Client: The target is ribonuclease H from Mycenaceae: MPFILEAWTDGACRRNGYPDAVGGAGVWFPRYPPGNRAEPLPQLPPPTSSRAELTAIILALEAVNEKQEQICAGNNFPPFFHVTINSDSEYSVKCLNGWILDWIQNGWRTYDNRPVINSDLIFQAHNLRLEIEGAFKGARITFNQVSRAENVTADQLANDGCDKAERELQGIQNGFY

The starting minibinder is: MTERRLYKQIKFAFKLFKMIKGKDFSAEDFKKELEAENFDVKSVNRVLQGMGFKDIKEFVEAANKQ

Co-folded model of the target and the binder:
């Protein structure tokens, strides 16, 4: 039986640009609830909307990798393994579908010879994609851009992640370290 | 906890920066690249200490031996 899933991802950042900024990342699998995620971003480097969106994609890829490991352990290899990862972030989709091909070849520099911003997260997502696609013949990850209006559930999960980040920040401020 | 996710980010950052630089990727090289990516080096050092390393230098030395 083919293995075909959709993941919906979204990131959120509150107080972007301020010292107390927090971020959250959400992942929703309509047909695979164990893959659902609502996580806070680390505060280092400072959260941004772009980092939150990339983190949400990484969480989706991690959930897919976990499922793939379960399949491998059970020796129940599907003839077709395809996961579509939806994001409303044009930036994130362009990074992973297109721009990364240039960056691998040019030493991770922009056109004007500056370091690629968020290269750590982009590289992490790319490595997870390669790991997933290398595990089975015919495994494939597709990154797809969607509208914000379509992405309501993932947005809610991203906001839940921000709520968790707020509680962690409050714990740090109260000496809970 | 976000500390585990942050540690993963630090490891992937190291792997990437070493891949770009090639041979002889030093602790000073890693610190420079971390600063360029807005990782506060003192905070990175503290995270690594929480993971059992003495400091960033020890992390880099261990990672380069693999």
């Amino acid at each position: 039986m083919p293995f075909i899933l959709e993941a919906w991802t979204d990131g959120a950042c509150r107080r972007n640009g301020y010292p107390d900024a927090v971020g959250g990342a959400g992942v929703w699998f309509p047909r695979y609830p164990p893959g659902n995620r609502a996580e806070p971003l680390p505060q280092l480097p400072p959260p941004t909307s772009s980092r939150a969106e990339l983190t949400a994609i990484i969480l989706a890829l991690e959930a897919v990798n976990e499922k793939q490991e379960q399949i491998c352990a059970g020796n129940n290899f599907p003839p077709f393994f395809h996961v579509t990862i939806n994001s409303d972030s044009e930036y994130s989709v362009k990074c992973l579908n297109g721009w990364i091909l240039d960056w691998i070849q040019n030493g991770w520099r922009t056109y004007d010879n500056r370091p690629v911003i968020n290269s750590d997260l982009i590289f992490q997502a790319h490595n997870l994609r390669l790991e997933i696609e290398g595990a089975f013949k015919g495994a494939r990850i597709t990154f797809n851009q969607v509208s914000r209006a379509e992405n309501v559930t993932a947005d809610q999960l991203a906001n839940d992640g921000c709520d968790k980040a707020e509680r962690e920040l409050q714990g740090i401020q109260n000496g809970f370290y | 906890m976000t500390e585990r996710r942050l540690y993963k980010q630090i490891k992937f950052a190291f792997k990437l920066f070493k891949m770009i630089k090639g041979k002889d990727f030093s602790a000073e090289d890693f610190k420079k690249e971390l600063e360029a990516e807005n990782f506060d080096v003192k905070s990175v050092n503290r995270v690594l200490q929480g993971m059992g390393f003495k400091d960033i230098k020890e992390f880099v030395e261990a990672a380069n031996k693999q």

Consultant: All the structures and effects we discuss come from a prediction model, so real binding may differ.

Client: What does L16V/N38L/S43A do?

Consultant: Computed binding goes down sharply, and no reliable pose emerges. In the parent sequence, Leu16 on the first helix rests against the target's Trp108, Ser119 and Phe123, while binder Asn38 and Ser43 only graze the target. Shorter, branched valine may fill that patch poorly.

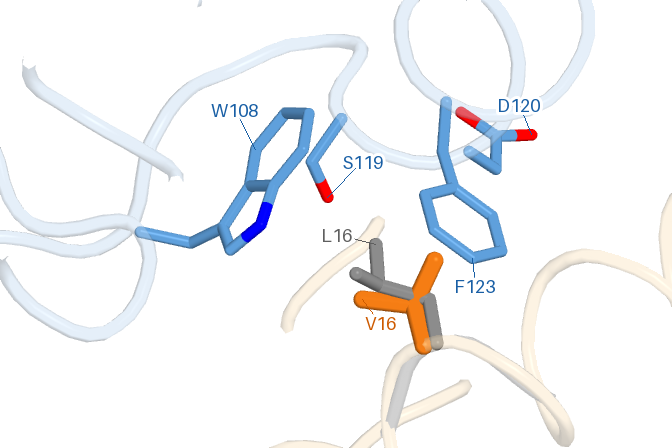
L16V is overlaid on the parent's pose near target Trp108 and Phe123, with old side chains gray, new ones orange and target residues blue. The close-ups each come from a single predicted structure, whose polar contacts are dashed; the text counts only contacts that most of the models share.

Client: And T2W/F12L/F39Y/V44F?

Consultant: It also sends computed binding far down, leaving the placement uncertain. Originally, binder Thr2 hydrogen-bonds to target Glu168, Phe12 lies against target Phe123, and the binder's loop residue Phe39 covers target Leu44 and Pro45. With so much altered, no single mutation can be blamed.

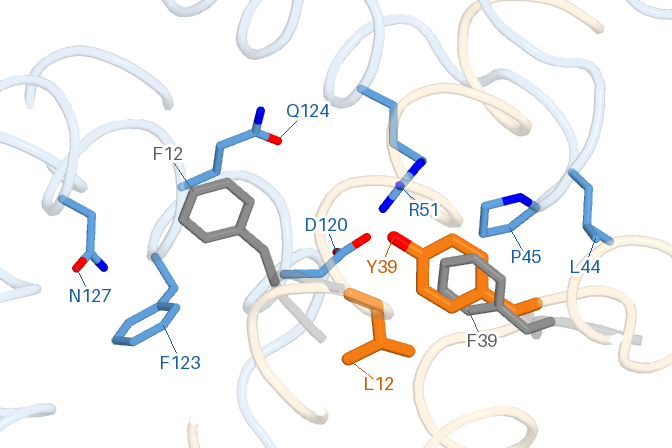
F12L and F39Y are overlaid on the parent's pose near target Phe123 and Pro45.

Client: How does T2L/E3L/R5Q/F12A fare?

Consultant: Computed binding goes down a long way, without a dependable pose. The parent's Arg5 forms salt bridges with target Glu39 and Glu62, which neutral glutamine cannot reproduce. The contacts of binder Thr2 and Phe12 are disturbed too, so the cause stays open.

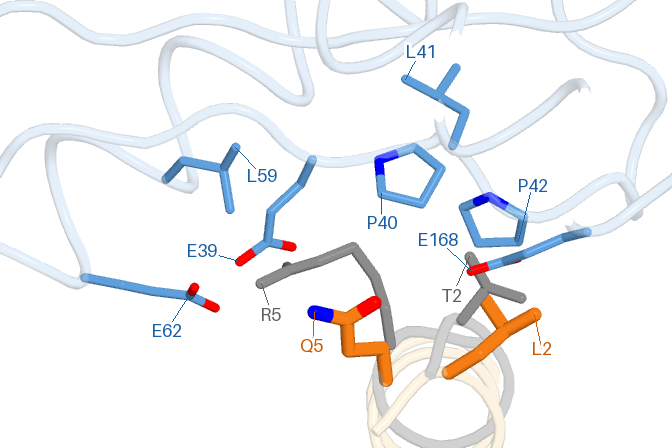
T2L and R5Q are overlaid on the parent's pose near target Pro40, Glu39 and Glu62.

Client: What about R5N/L16Y/M19I?

Consultant: There is a large drop in computed binding, and the model cannot settle on a complex. The parent's Leu16 and Met19 both lean on target Phe123. A bulky tyrosine and a branched isoleucine could fit that ring less comfortably.

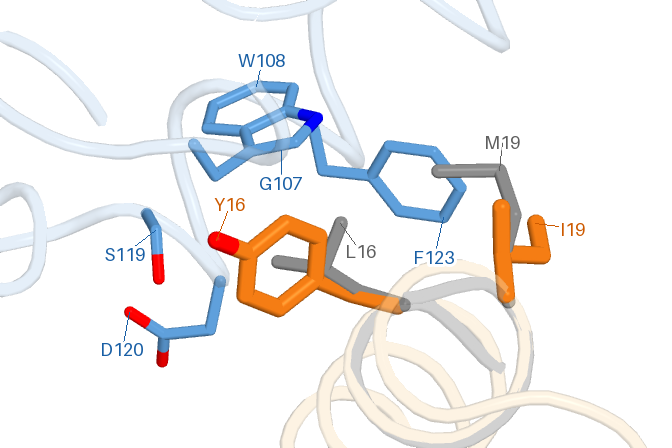
L16Y and M19I are overlaid on the parent's pose near target Trp108 and Phe123.

Client: Suppose we take R5N/L16S/F17Y/N38S.

Consultant: Computed binding goes down steeply, with no trustworthy pose. Binder Phe17 and Asn38 are marginal contacts to begin with. A likelier cost is small, polar serine at position 16, offering the target's aromatic rings little to lie against.

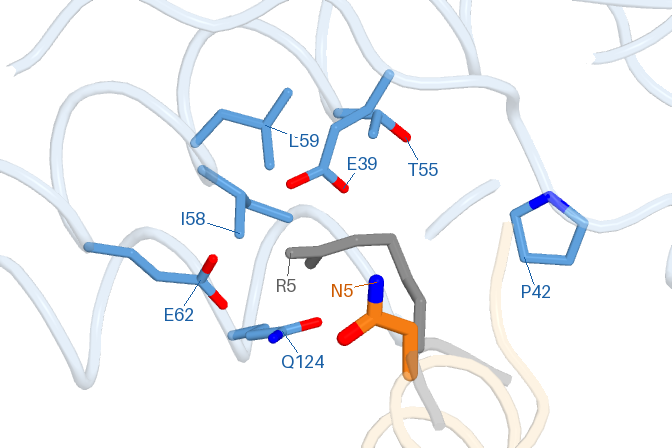
R5N is overlaid on the parent's pose near target Glu39 and Glu62.

Client: What happens with K8A/F12N/L16A?

Consultant: Down goes computed binding, by a wide margin, and the pose is unresolved. Alanine cannot keep binder Lys8's salt bridge to target Glu62, and the other mutations shrink both of those side chains facing target Phe123. Together they may remove too much.

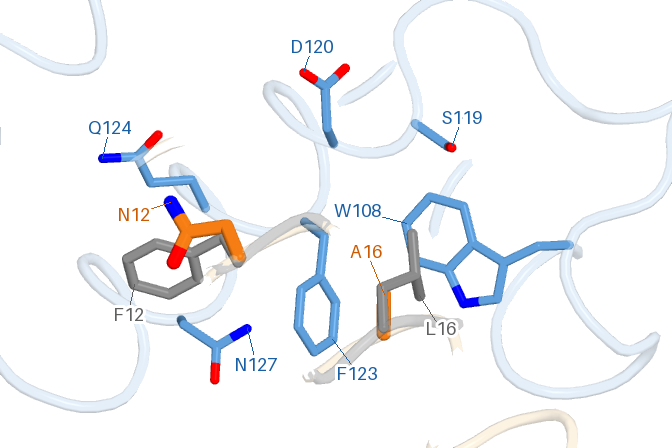
F12N and L16A are overlaid on the parent's pose near target Trp108, Phe123 and Asn127.

Client: And K8Y/K15I/L16W?

Consultant: Computed binding again goes far down, with the binder's position in doubt. The parent's Lys8 pairs with target Glu62, and its Lys15 hydrogen-bonds to target Asn127. Both charged groups disappear, and tryptophan may crowd the space leucine occupies.

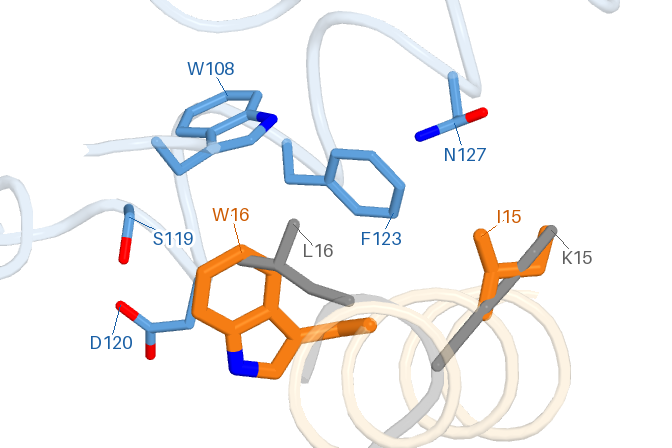
L16W and K15I appear with target Trp108, Phe123 and Asn127.

Client: Where does T2W/L6M/L16Y/D40Y land?

Consultant: Far below the parent in computed binding, and without a credible pose. Binder Thr2 and Leu6 normally sit along the target loop around Pro42, while Leu16 meets Trp108. Both ends of the contact helix change, and either could be responsible.

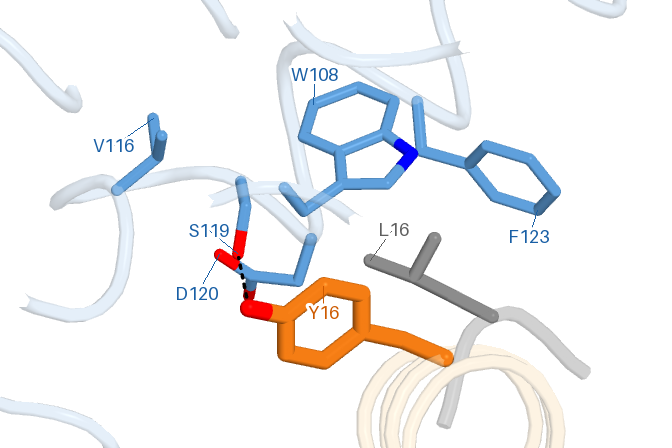
L16Y appears with target Trp108, Ser119 and Phe123.

Client: How about L16K/F17L/D40Y?

Consultant: Computed binding goes down heavily, though this candidate has an interpretable pose. Binder Lys16 keeps leucine's neighbours and adds a hydrogen bond to target Ser119. Binder Tyr40 settles against target Leu44, while Leu17 loses phenylalanine's faint contact. These contacts don't explain the drop, though partly burying lysine's charge could be costly.

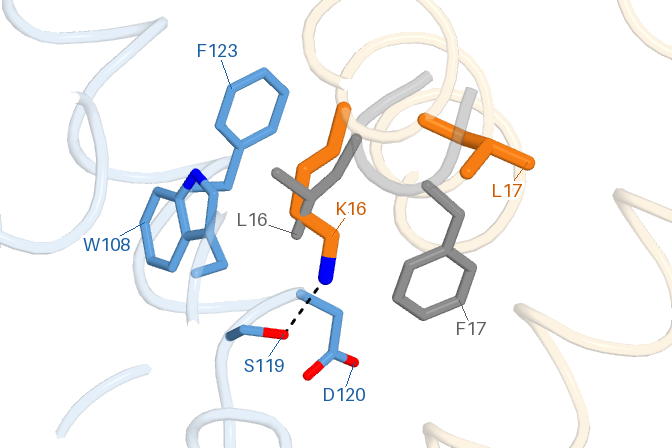
L16K and F17L appear with target Trp108, Ser119 and Phe123.

Client: What comes of K8A/L16W/V44A?

Consultant: A steep fall in computed binding, with no convincing complex. The binder's Val44, on its third helix, hardly reaches the target, so suspicion falls on losing Lys8's salt bridge or oversizing position 16.

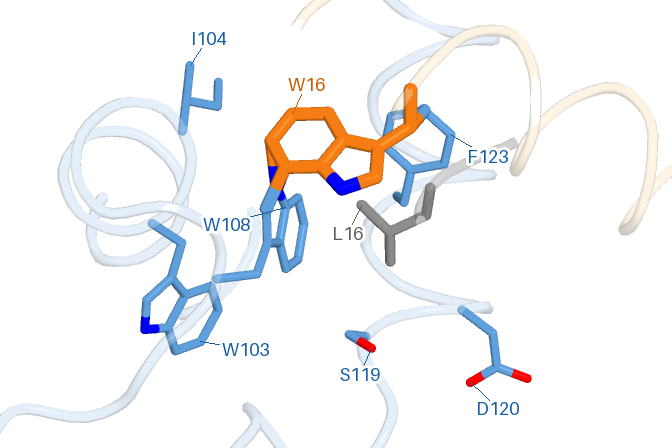
L16W appears with target Trp103, Trp108 and Phe123.

Client: And K8S/L16N/R46W?

Consultant: Computed binding goes down greatly here too, and no pose is dependable. Binder Arg46 has no lasting target contact to lose. Serine gives up the charge pairing with target Glu62, and asparagine brings a polar amide to a largely aromatic patch.

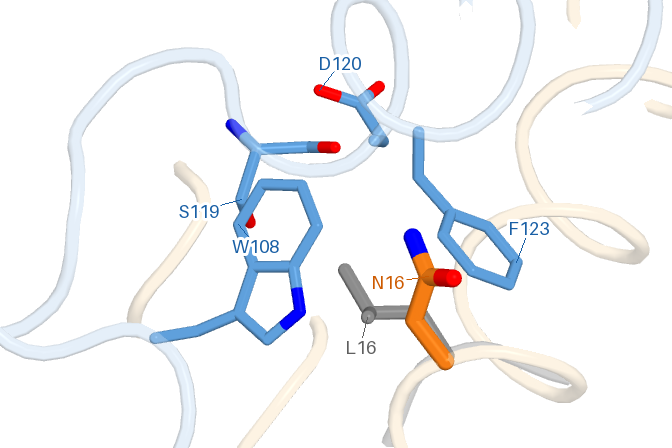
L16N is overlaid on the parent's pose near target Trp108 and Phe123.

Client: What does R5E/F12K/M19A give?

Consultant: Computed binding goes sharply down, and the arrangement is unclear. Glutamate at binder position 5 would face target Glu39 and Glu62, plausibly turning attraction into repulsion. The other mutations take hydrophobic cover away from target Phe123.

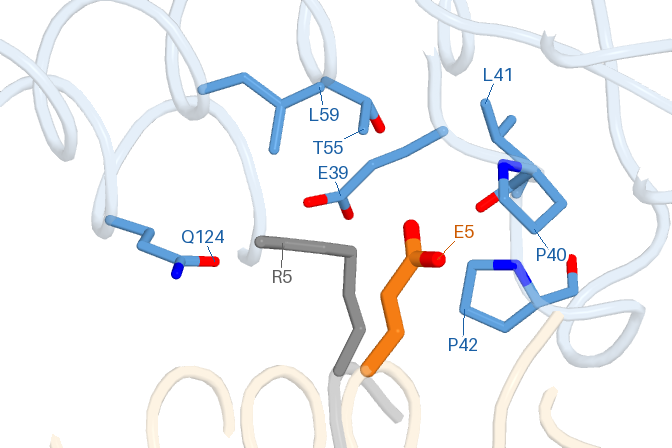
R5E is overlaid on the parent's pose near target Glu39 and Leu59.

Client: What about R5M/F12A/F39Y?

Consultant: Computed binding goes up, and this becomes the parent sequence. Binder Met5 trades arginine's salt bridges for packing against target Glu39, Pro42 and Leu59. Tyr39 stays on target Pro45, and its hydroxyl allows a hydrogen bond to target Asp120. Ala12 retains only target Gln124, and binder Lys15 loses its bond to Asn127.

The new packing and hydrogen bond may outweigh those losses, but the credit cannot be divided. F12A and F39Y each appear in an earlier losing candidate, so their companions evidently matter.

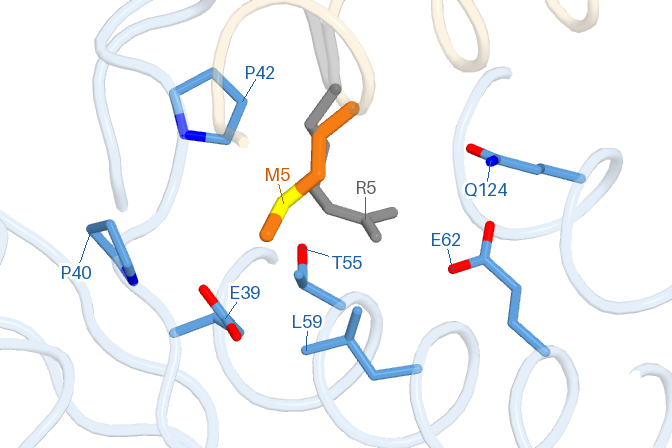
R5M appears with target Glu39, Pro42, Leu59 and Glu62.

Client: From there, what does A13S/L16M/S43T do?

Consultant: It takes computed binding far down. Binder Met16 touches the same residues as leucine, Ser13 still only brushes target Asp120, and Thr43 eases away from target Leu44. Binder Met5 and Ile20 even gain contacts. Such modest changes don't account for so large a loss.

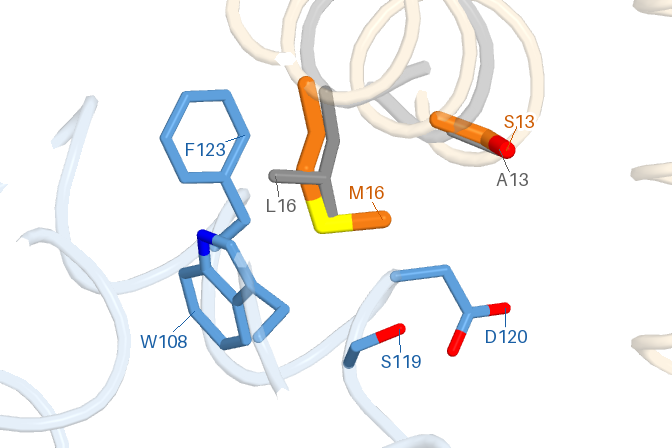
L16M and A13S appear with target Trp108, Asp120 and Phe123.

Client: And L6N/A13V/L16I/M19W?

Consultant: Computed binding goes down drastically, and the model finds no firm placement. Polar asparagine replaces binder Leu6 against target Pro42 and Leu44, while the other mutations add branching or bulk near target Asp120 and Phe123. Even isoleucine, leucine's isomer, may have an unsuitable shape here.

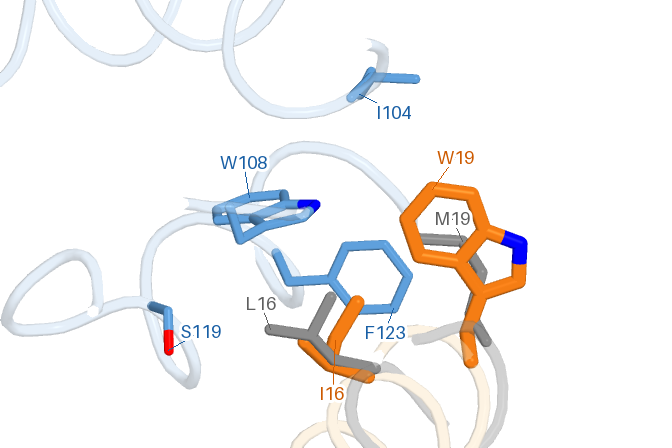
L16I and M19W are overlaid on the parent's pose near target Trp108 and Phe123.

Client: How does T2L/K15F/I20A/E37H compare?

Consultant: With these mutations computed binding goes up, and all are carried forward. Binder Leu2 adds target Leu41 to threonine's contacts with Pro40 and Pro42, suiting that nonpolar loop. Ala20 meets target Arg109 where isoleucine meets Trp108, and Phe15 has less contact with target Phe123 than lysine does.

The binder's second helix also engages: His37 and Ala36 rest on target Pro115, and Glu33 forms a salt bridge with target Arg109. Meanwhile binder Ala12 shifts from Gln124 to Asp120, and Asp40 leaves target Leu44. The broader footprint may explain the gain, though no mutation is tested alone.

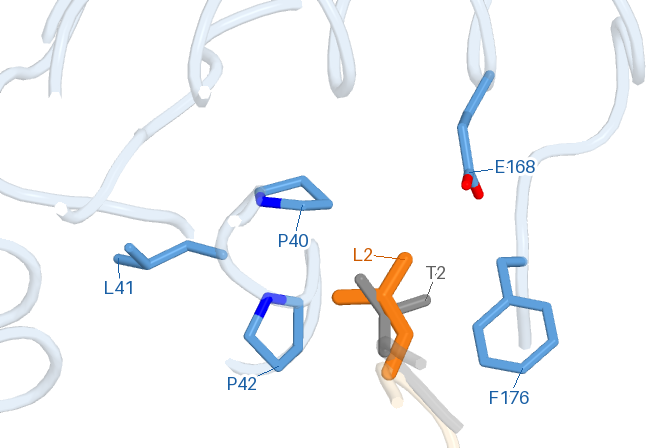
T2L appears with target Pro40, Leu41 and Pro42.

Client: What about L2E/F17D/S43V?

Consultant: Computed binding goes down, so the parent stays. Binder Asp17 gains a salt bridge to target Arg109, and Val43 keeps serine's contact with target Leu44. However, Glu2 loses target Leu41 and sits near the like-charged Glu168, while binder Met5 and Leu6 shed some packing. Repulsion may loosen this end of the helix by more than the new bridge repays.

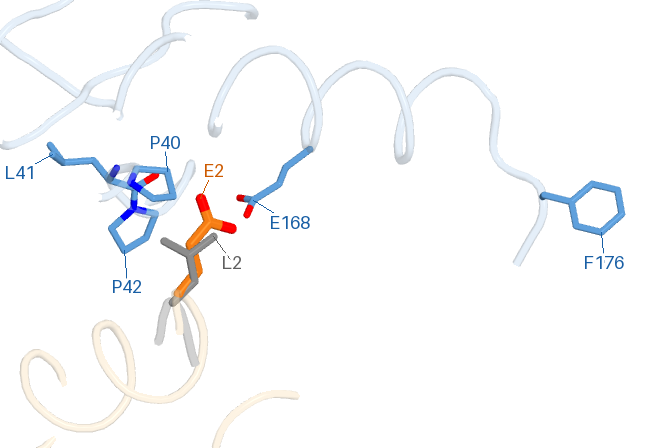
L2E appears with target Pro40, Leu41, Pro42 and Glu168.

Client: Which design is best overall?

Consultant: The one combining R5M/F12A/F39Y with T2L/K15F/I20A/E37H. Its computed binding is far above the starting design's, and its interface is predicted with confidence: MLERMLYKQIKAAFFLFKMAKGKDFSAEDFKKELEAHNYDVKSVNRVLQGMGFKDIKEFVEAANKQ

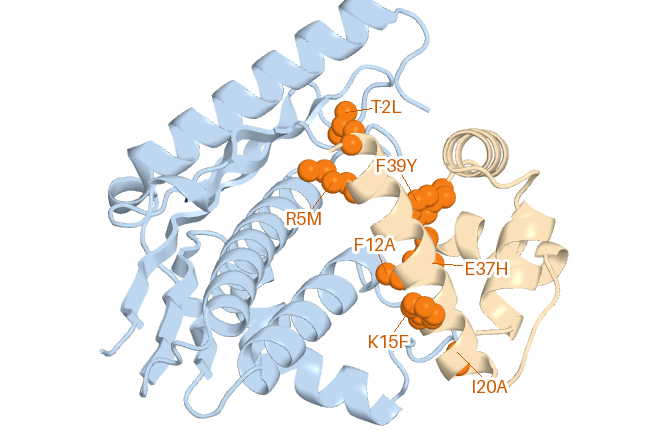
The final complex shows the target in pale blue and the binder in pale orange, with side chains that differ from the start as orange spheres.

Client: So what does this target want from a binder?

Consultant: The predictions favor a first helix with nonpolar side chains, Leu2, Met5 and Leu6, along the target's Pro40 to Leu44 loop, with Met5 also reaching Leu59. Binder Lys8 supplies a positive charge for target Glu62, and Gln9 hydrogen-bonds to the backbone of target Leu44. Further along, binder Leu16 sits against target Trp108, Ser119 and Phe123, with Met19 also on Phe123. Every candidate replacing Leu16 has much lower computed binding, though always alongside other mutations, so keeping leucine is the cautious choice.

Alanine is enough at binder positions 12 and 20 in this design. Beyond that helix, the favored arrangement has Tyr39 hydrogen-bonding to target Asp120, acidic Glu33 pairing with target Arg109, and Ala36 and His37 covering target Pro115.

The predictions argue against acidic residues at binder positions 2 and 5, near the target's glutamates, and against gaining an extra polar contact at the expense of well-fitted nonpolar packing.